# An antibody Fv against UPF0235 protein SAMN05192558_10534, swap by swap

Our starting design was an antibody Fv modelled against the strands and a neighbouring helix of UPF0235 protein SAMN05192558_10534, from Actinomycetes. Every structure and binding change described here is a computational prediction, and none was observed in an experiment.

The target: MVFRFGVRVKPGARKSKVGGRWTDALVVAVAAPAVEGKANEAVRRALAAAFGVRRQDIHIVTGDRGRDKVVEIDPPPDDAKSTLDRLLDER

The starting design: VH: QVQLQESGPGLVKPSQTLSLTCSFSGFSLTSPIMGVGWIRQPSGKGLEWLAHILGEDKKYYNPSLKSRLTISKDTSKNQVSLKITSVTAADTAVYFCAHLIVYFQSFTYWGQGTLVTVSS VL: DIQMTQSTSSLSASVGDRVTITCRASQSIYHNLNWYQQKPGKAVKLLIYYTDKLQSGVPSRFSGSGSGTDYTLTISSLQQEDFATYFCQQSSRSSLTFGQGTKLEIK

The two are predicted to dock like this:
């Protein structure tokens, strides 16, 4: 079973940060360059830290090549929805 | 404004292939976060998801029907098509197409539906 | 597949009533639950997505709640236009399933 949500990626940021809303998507800023493989790994690390899960539990299921991504956490933490709602409301 | 309209044959004989077309406007099916899906409803019964296709051409099928279903899109015509092979009376239903937001896999806007009857 | 059960197939109520419609999943769906309204001759309408988020244009008398396997749609003060059939739908995996529907009728 999975927890599914949208992500809008900002590559090339000074520091990684998870928080804020772009439409219904969670904003994820990453320091990694706009090289597809490196940005995706940075997104997974940032989300793992923000949700308190392992990086291997974070899956990018659509949008591998773009800024608009769909992400799943499997297994999801018990507080996944409340964490997402709080992060969407930052900034 | 997002609008979707289904078209289909009305009547199909058993063992034939049912072909449905969804024509839509108000969005382009080119984004990985949007899709178009097909849902059917037999008379007096509930809704059954059949398939959906995303702007990046990923396709998803109801596992109980997968061997009989083919979904495809024509982005230049803003159309999505569904084929169902080897139909029986159990395939008699109203068929809907609907706009899908992938984030929540929610069907945000629906067509009015088209009745397909499978009759010998 | 995850089976969705709406244990009440038909519910009678009066205008002004508070109405609760329930939906149970065969396993935890982690808030991946949407609600739809269907009236004869009308397009199906999304009401609530992701358990409790109100779709644009839907009146605030509609609300959703739940967690784990148990989810509810609530209409706080029933209006004449709310007599319809209501479906829940899970989206926790790539396979999507609907409940059987609950028909809300005039008492």
């Amino acid at each position: 079973m999975v927890f599914r949500f949208g992500v809008r990626v900002k590559p090339g940021a000074r520091k990684s940060k998870v928080g804020g809303r772009w439409t219904d998507a969670l904003v994820v800023a990453v320091a990694a360059p706009a090289v597809e493989g490196k940005a995706n790994e940075a997104v997974r690390r940032a989300l793992a830290a923000a949700f308190g899960v392992r990086r291997q539990d974070i899956h990018i299921v659509t949008g591998d090549r773009g800024r608009d991504k769909v992400v799943e956490i499997d297994p999801p933490p018990d507080d996944a929805k409340s964490t997402l709602d709080r992060l969407l409301d930052e900034r | 404004q997002v609008q979707l309209q289904e078209s289909g044959p009305g009547l199909v004989k058993p063992s034939q292939t049912l072909s449905l077309t969804c024509s839509f406007s108000g969005f382009s099916l080119t984004s990985p976060i949007m899709g178009v899906g097909w849902i059917r409803q037999p008379s007096g019964k509930g809704l059954e998801w059949l398939a959906h296709i995303l702007g990046e051409d990923k396709k998803y099928y109801n596992p109980s029907l997968k061997s009989r279903l083919t979904i495809s899109k024509d982005t230049s015509k803003n159309q999505v098509s569904l084929k169902i092979t080897s139909v029986t009376a159990a395939d008699t239903a109203v068929y809907f197409c609907a706009h899908l937001i992938v984030y929540f896999q929610s069907f945000t806007y629906w067509g009015q539906g088209t009745l397909v009857t499978v009759s010998s | 597949d995850i089976q969705m059960t709406q244990s009440t197939s038909s519910l009678s109520a009066s205008v002004g009533d508070r109405v609760t419609i329930t939906c149970r999943a065969s396993q935890s769906i982690y808030h991946n639950l949407n609600w739809y309204q269907q009236k004869p001759g009308k397009a199906v309408k999304l009401l609530i997505y992701y358990t409790d988020k109100l779709q644009s244009g839907v009146p605030s008398r509609f609300s959703g709640s739940g967690s784990g396997t148990d989810y509810t749609l609530t209409i706080s003060s029933l209006q004449q236009e709310d007599f319809a059939t209501y479906f829940c739908q899970q989206s926790s995996r790539s396979s999507l399933t609907f409940g059987q529907g609950t028909k809300l009728e005039i008492k």

Residues are numbered sequentially along each chain, without an antibody numbering scheme.

In the third heavy-chain loop, Val102 and Tyr103 rested on target Val70, with Phe104 against target Asp24. Several light-chain residues surrounded target Met1. At the helix, light-chain Tyr50 lay against target Lys81 and Leu84, while light-chain Asp52 and Lys53 formed salt bridges with target Lys81 and Asp85, respectively.

## Heavy-chain p.Tyr103Phe and light-chain p.His31Tyr

The first variant combined heavy-chain p.Tyr103Phe with light-chain p.His31Tyr, and predicted affinity was essentially unchanged. Without its hydroxyl, the heavy-chain ring still covered target Gly6, Ala25 and Val70, and the new tyrosine met target Lys81 as histidine had. The starting design stayed.

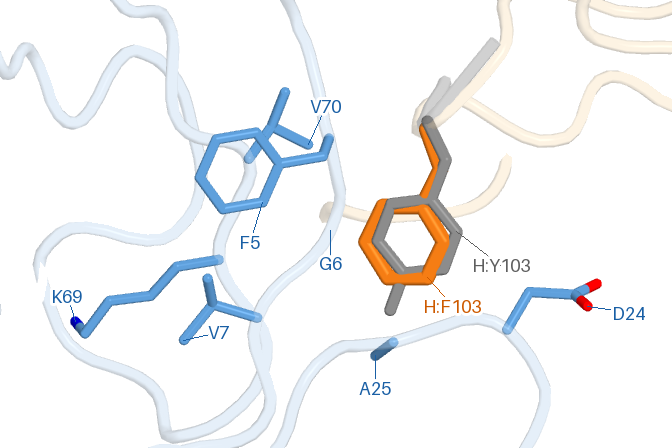
Heavy-chain p.Tyr103Phe, with the old side chain gray, the new one orange, and target residues including Gly6, Ala25 and Val70 blue. The close-ups each come from a single predicted structure, whose polar contacts are dashed; the text counts only contacts that most of the models share.

## Heavy-chain p.Val102Leu

Heavy-chain p.Val102Leu was predicted to be tolerated, with no gain, and was not kept. The longer side chain reached target Thr62 as well as Val70, but contacts elsewhere with target Gly63 and Met1 slipped away, perhaps cancelling any benefit.

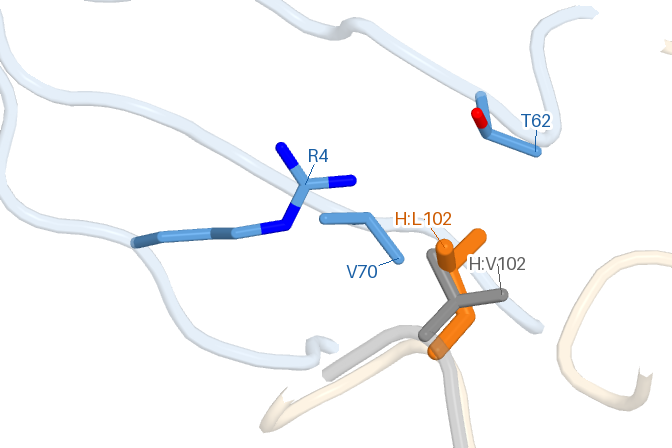
Heavy-chain p.Val102Leu beside target Arg4, Thr62 and Val70.

## Heavy-chain p.Ile33Val

The calculation was indifferent to heavy-chain p.Ile33Val. Although one carbon smaller, valine in this first loop still leaned on target Asp68. The starting design remained the best design so far.

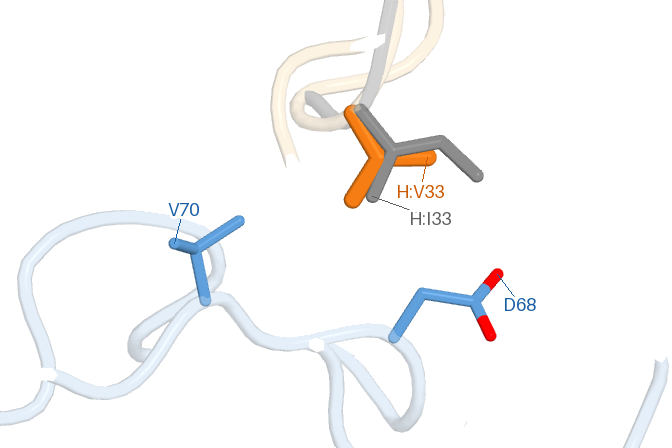
Heavy-chain p.Ile33Val with target Asp68 and Val70.

## Light-chain p.Asn32Gln

With light-chain p.Asn32Gln, predicted affinity increased greatly. From the first light-chain loop, asparagine had only grazed target Val2, Phe3 and Arg4. Glutamine hydrogen-bonded to the backbone of Val2 and Arg4 and lay against Phe3, so one extra methylene apparently brought the amide within reach. Light-chain Tyr50 and heavy-chain Pro32 also gained hydrogen bonds, to target Arg4 and Thr62 respectively. This became the best design so far.

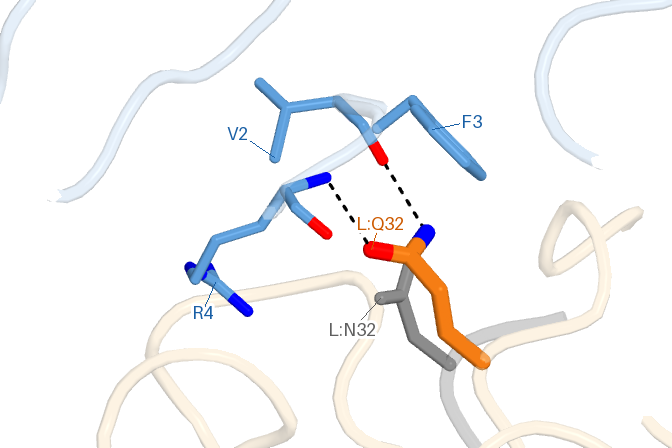
Light-chain p.Asn32Gln beside target Val2, Phe3 and Arg4.

## Light-chain p.Ser28His and p.Gln32Leu

Together, light-chain p.Ser28His and p.Gln32Leu were predicted to be very damaging, and both were dropped. Histidine, like serine, merely brushed target Met1. Leucine touched target Arg4, but its hydrocarbon side chain could not make glutamine's hydrogen bonds. That loss was the likelier cause, though the swaps were not tested separately.

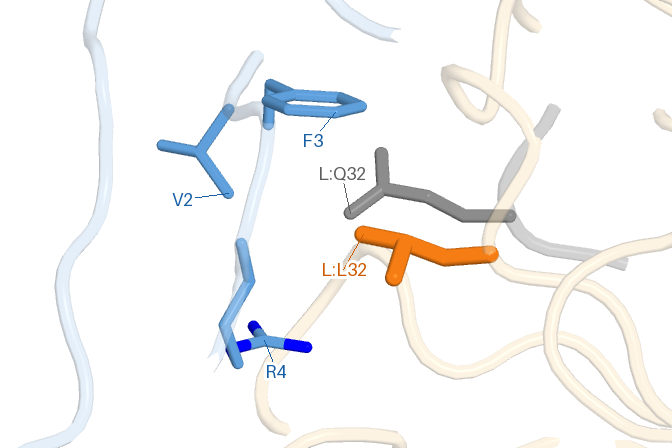
Light-chain p.Gln32Leu with target Val2, Phe3 and Arg4.

## Heavy-chain p.Pro32Ile and p.Val102Leu

The calculation disfavored heavy-chain p.Pro32Ile paired with p.Val102Leu, so this variant was set aside. Leucine again added contact with target Thr62. Isoleucine touched target Thr62 and Asp68, but lacked proline's contact with Gly63 and its backbone hydrogen bond to Thr62. Next door, heavy-chain Ile33 lost its hold on target Asp68.

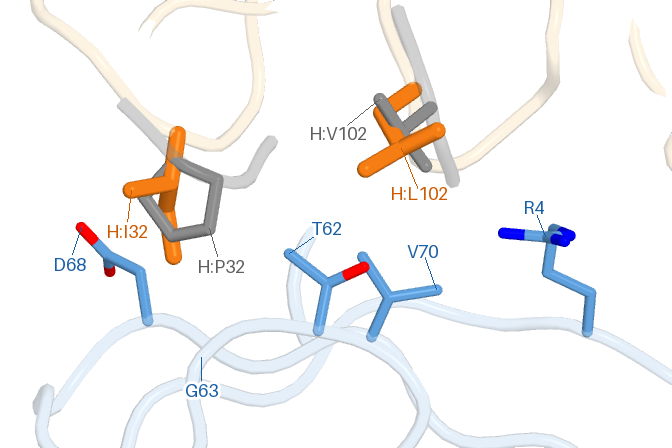
Heavy-chain p.Pro32Ile and p.Val102Leu near target Thr62, Gly63, Asp68 and Val70.

## Heavy-chain p.Val102Leu, revisited

Heavy-chain p.Val102Leu then came alone, on the design carrying light-chain Gln32, and its predicted effect was positive. Leucine spanned target Thr62 and Val70, where valine had reached only Val70, and heavy-chain Ile33 joined it on Val70. This fuller packing may have outweighed the losses, which included a hydrogen bond from light-chain Ser91 to target Arg4. The swap was carried forward.

Notice that the same swap had been neutral earlier, so the background mattered. The result also pointed to heavy-chain p.Pro32Ile as the liability in the preceding pair.

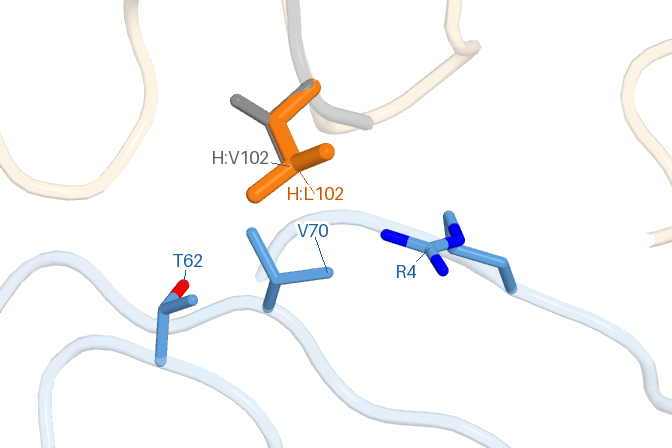
Heavy-chain p.Val102Leu with target Arg4, Thr62 and Val70.

## Heavy-chain p.Glu56Asn and light-chain p.Ser28Leu

Predicted affinity decreased with heavy-chain p.Glu56Asn and light-chain p.Ser28Leu, and neither was kept. In the second heavy-chain loop, the shorter asparagine traded a hydrogen bond to the backbone of target Gly63 for one to Thr62. Heavy-chain Pro32 and Lys58 lost their own hydrogen bonds, which may have contributed. The light-chain leucine hardly reached target Met1.

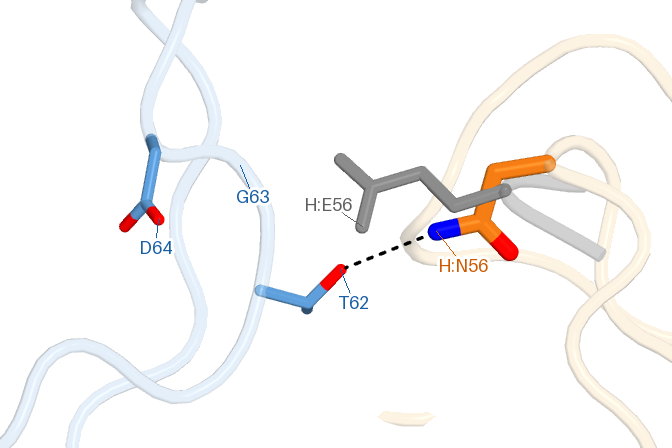
Heavy-chain p.Glu56Asn beside target Thr62, Gly63 and Asp64.

## Light-chain p.Ser94Asn

Light-chain p.Ser94Asn, in the third loop, was predicted to be harmful and was discarded. Serine had made no lasting contact, whereas asparagine hydrogen-bonded to target Arg4; meanwhile, heavy-chain Tyr103 parted from target Asp24. These contacts did not clearly explain the outcome.

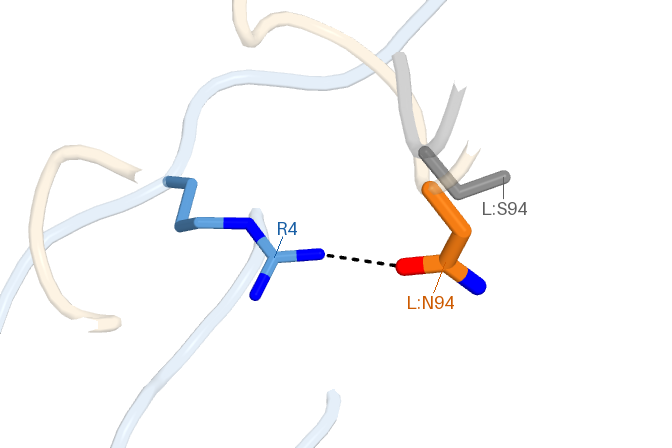
Light-chain p.Ser94Asn with target Arg4.

## Light-chain p.Gln32Gly and p.Tyr50His

For light-chain p.Gln32Gly with p.Tyr50His, the predicted effect was negative. Glycine gave up all of glutamine's contacts. Histidine stayed against target Phe3 and Lys81 and hydrogen-bonded to Lys81, but lost tyrosine's bond to the Arg4 backbone. New contacts from heavy-chain Phe104 to target Phe5 and Leu84 apparently fell short of compensating, and the best design so far stood.

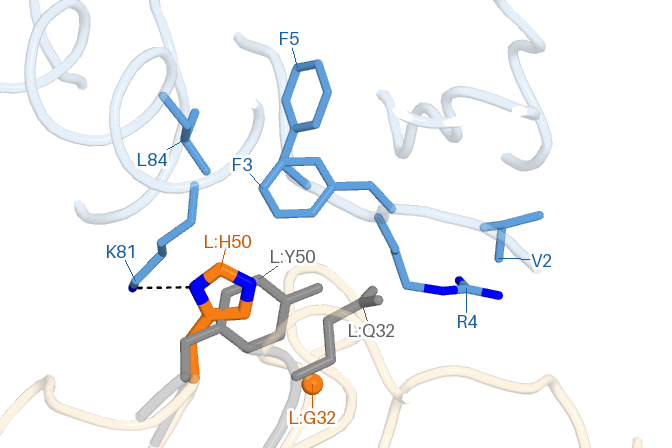
Light-chain p.Gln32Gly and p.Tyr50His near target Val2, Phe3, Arg4 and Lys81.

## Heavy-chain p.Leu102Ile and p.Tyr103Phe

Heavy-chain p.Leu102Ile and p.Tyr103Phe were jointly disfavored by the calculation and left behind. Isoleucine, which branches nearer the backbone, kept target Val70 but missed Thr62. Phenylalanine lacked the contact that tyrosine by now made with target Asp24. Either loss could have mattered.

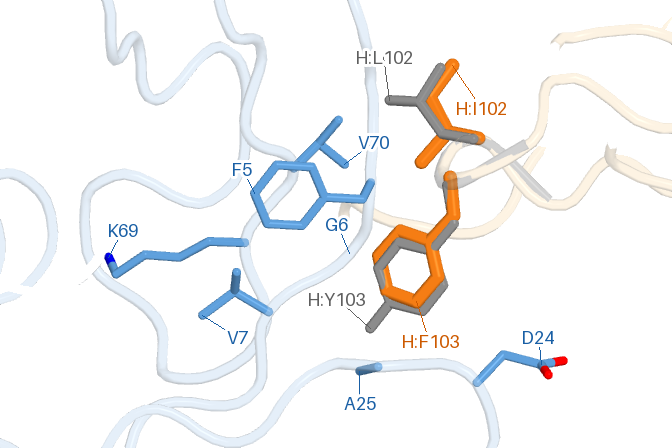
Heavy-chain p.Leu102Ile and p.Tyr103Phe with target Gly6, Asp24, Ala25 and Val70.

## Light-chain p.Lys53Arg and p.Ser92Gly

Light-chain p.Lys53Arg with p.Ser92Gly was predicted to be advantageous, giving a new best design so far. Arginine kept the salt bridge to target Asp85 and added one to Asp24, while remaining near the positive Arg21 and Lys81. Glycine made a backbone-to-backbone hydrogen bond with target Val2, which serine had only skimmed, perhaps because it let the loop approach more closely. Light-chain Ser91 also regained its bond to target Arg4. We cannot divide the credit between the swaps.

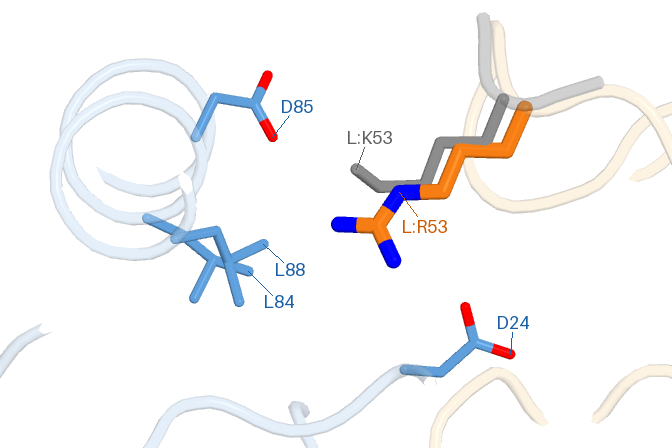
Light-chain p.Lys53Arg beside target Asp24, Leu84, Asp85 and Leu88.

## Light-chain p.Gln32Glu

With light-chain p.Gln32Glu, predicted affinity decreased sharply, so glutamine stayed. Glutamate kept a hydrogen bond to the backbone of target Arg4 and even added a salt bridge to that residue. Yet both it and light-chain Gly92 lost their bonds to target Val2. Glutamine's amide can both donate and accept hydrogen bonds, while a carboxylate only accepts, and the missing donor was probably decisive.

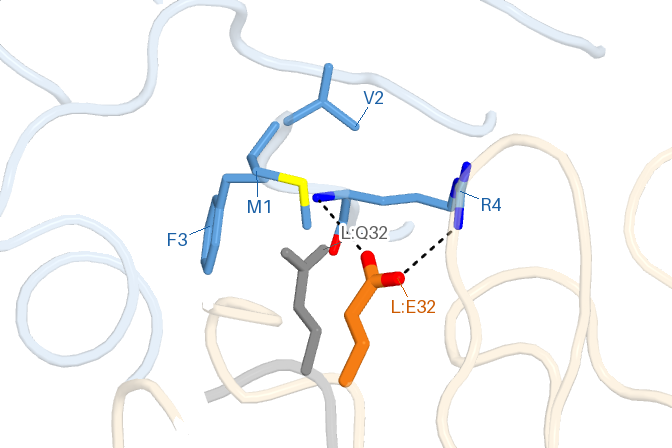
Light-chain p.Gln32Glu with target Met1, Val2, Phe3 and Arg4.

## Light-chain p.Ser91Gly

Light-chain p.Ser91Gly was predicted to be harmless but no better, and was not adopted. The hydrogen bond to target Arg4 came from this residue's backbone, so it survived removal of the side chain. A few added contacts elsewhere brought no clear gain.

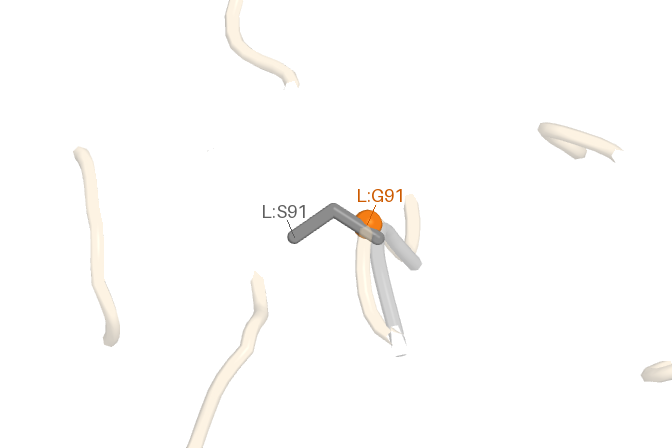
Light-chain p.Ser91Gly, with no target residue near enough to be drawn.

## Light-chain p.Arg93Gly

The predicted effect of light-chain p.Arg93Gly was neutral, and arginine remained. Glycine surrendered most of the contact with target Met1, while light-chain Ile29 picked one up, possibly making up the difference.

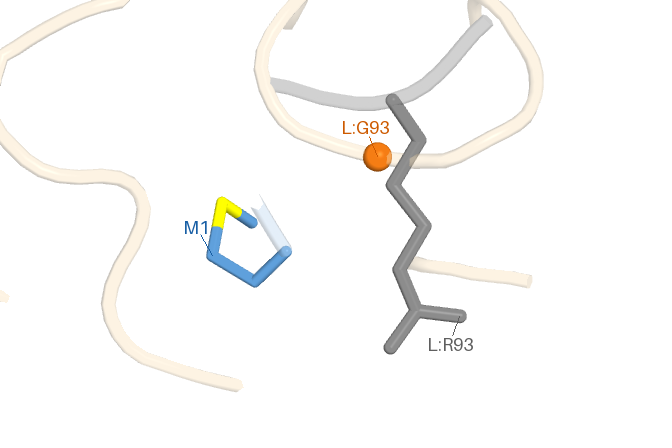
Light-chain p.Arg93Gly beside target Met1.

## Light-chain p.Ser91Gln and p.Gly92Ile

The calculation strongly disfavored light-chain p.Ser91Gln with p.Gly92Ile, and the pair was dropped. Glutamine scarcely met target Arg4, isoleucine pressed against target Met1 and Val2, and both positions lost their backbone hydrogen bonds. Bulk at either may have held the loop away from the target.

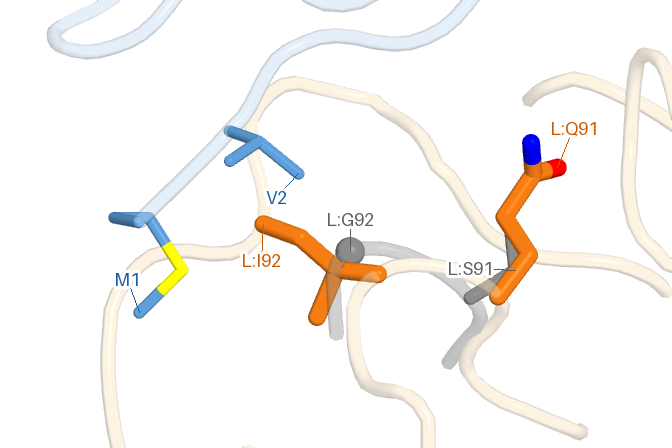
Light-chain p.Ser91Gln and p.Gly92Ile with target Met1 and Val2.

## Light-chain p.Tyr50Asp

Light-chain p.Tyr50Asp, in the second loop, was predicted to be damaging and was not kept. Tyrosine had touched target Phe3, Lys81 and Leu84 and hydrogen-bonded to the Arg4 backbone. Aspartate offered only a salt bridge to Lys81, apparently a poor exchange for a ring spanning strand and helix.

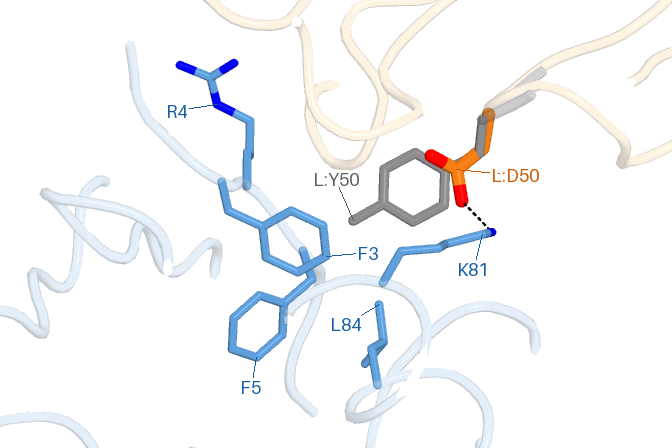
Light-chain p.Tyr50Asp near target Phe3, Arg4, Lys81 and Leu84.

## Light-chain p.Asn32Gln, p.Lys53Arg and p.Ser92Gly with heavy-chain p.Val102Leu

The best design overall carried these four swaps. Its predicted affinity was far above that of the start, and its interface was modelled with confidence.

The final design: VH: QVQLQESGPGLVKPSQTLSLTCSFSGFSLTSPIMGVGWIRQPSGKGLEWLAHILGEDKKYYNPSLKSRLTISKDTSKNQVSLKITSVTAADTAVYFCAHLILYFQSFTYWGQGTLVTVSS VL: DIQMTQSTSSLSASVGDRVTITCRASQSIYHQLNWYQQKPGKAVKLLIYYTDRLQSGVPSRFSGSGSGTDYTLTISSLQQEDFATYFCQQSGRSSLTFGQGTKLEIK

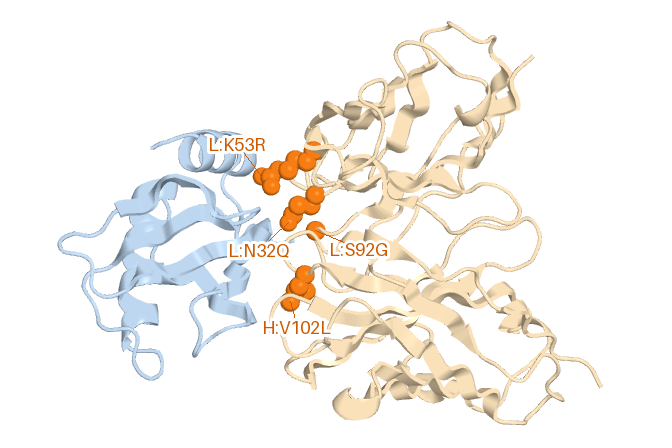
The whole final complex, with the target pale blue, the binder pale orange, and side chains that differ from the start as orange spheres.

So what did this target want? Above all, the predictions favored hydrogen bonds to its backbone at Val2 and Arg4. Light-chain Gln32 supplied them with a long, neutral amide, and shorter, hydrophobic or acidic replacements all appeared in poorer designs. Nearby, the predictions favored small residues bonding through their own backbones: serine or glycine at light-chain position 91, and glycine at 92.

Toward the helix, they favored light-chain Tyr50 for packing and hydrogen bonding, and light-chain Arg53 between target Asp24 and Asp85, though that arginine was introduced only alongside Gly92. In the heavy chain, they favored Leu102 across target Thr62 and Val70 once light-chain Gln32 was present, with heavy-chain Pro32, Glu56 and an aromatic residue at 103 retained.

The predictions argued against bulk at light-chain positions 91 and 92 together, and against gaining a salt bridge at the cost of backbone hydrogen bonds or aromatic packing.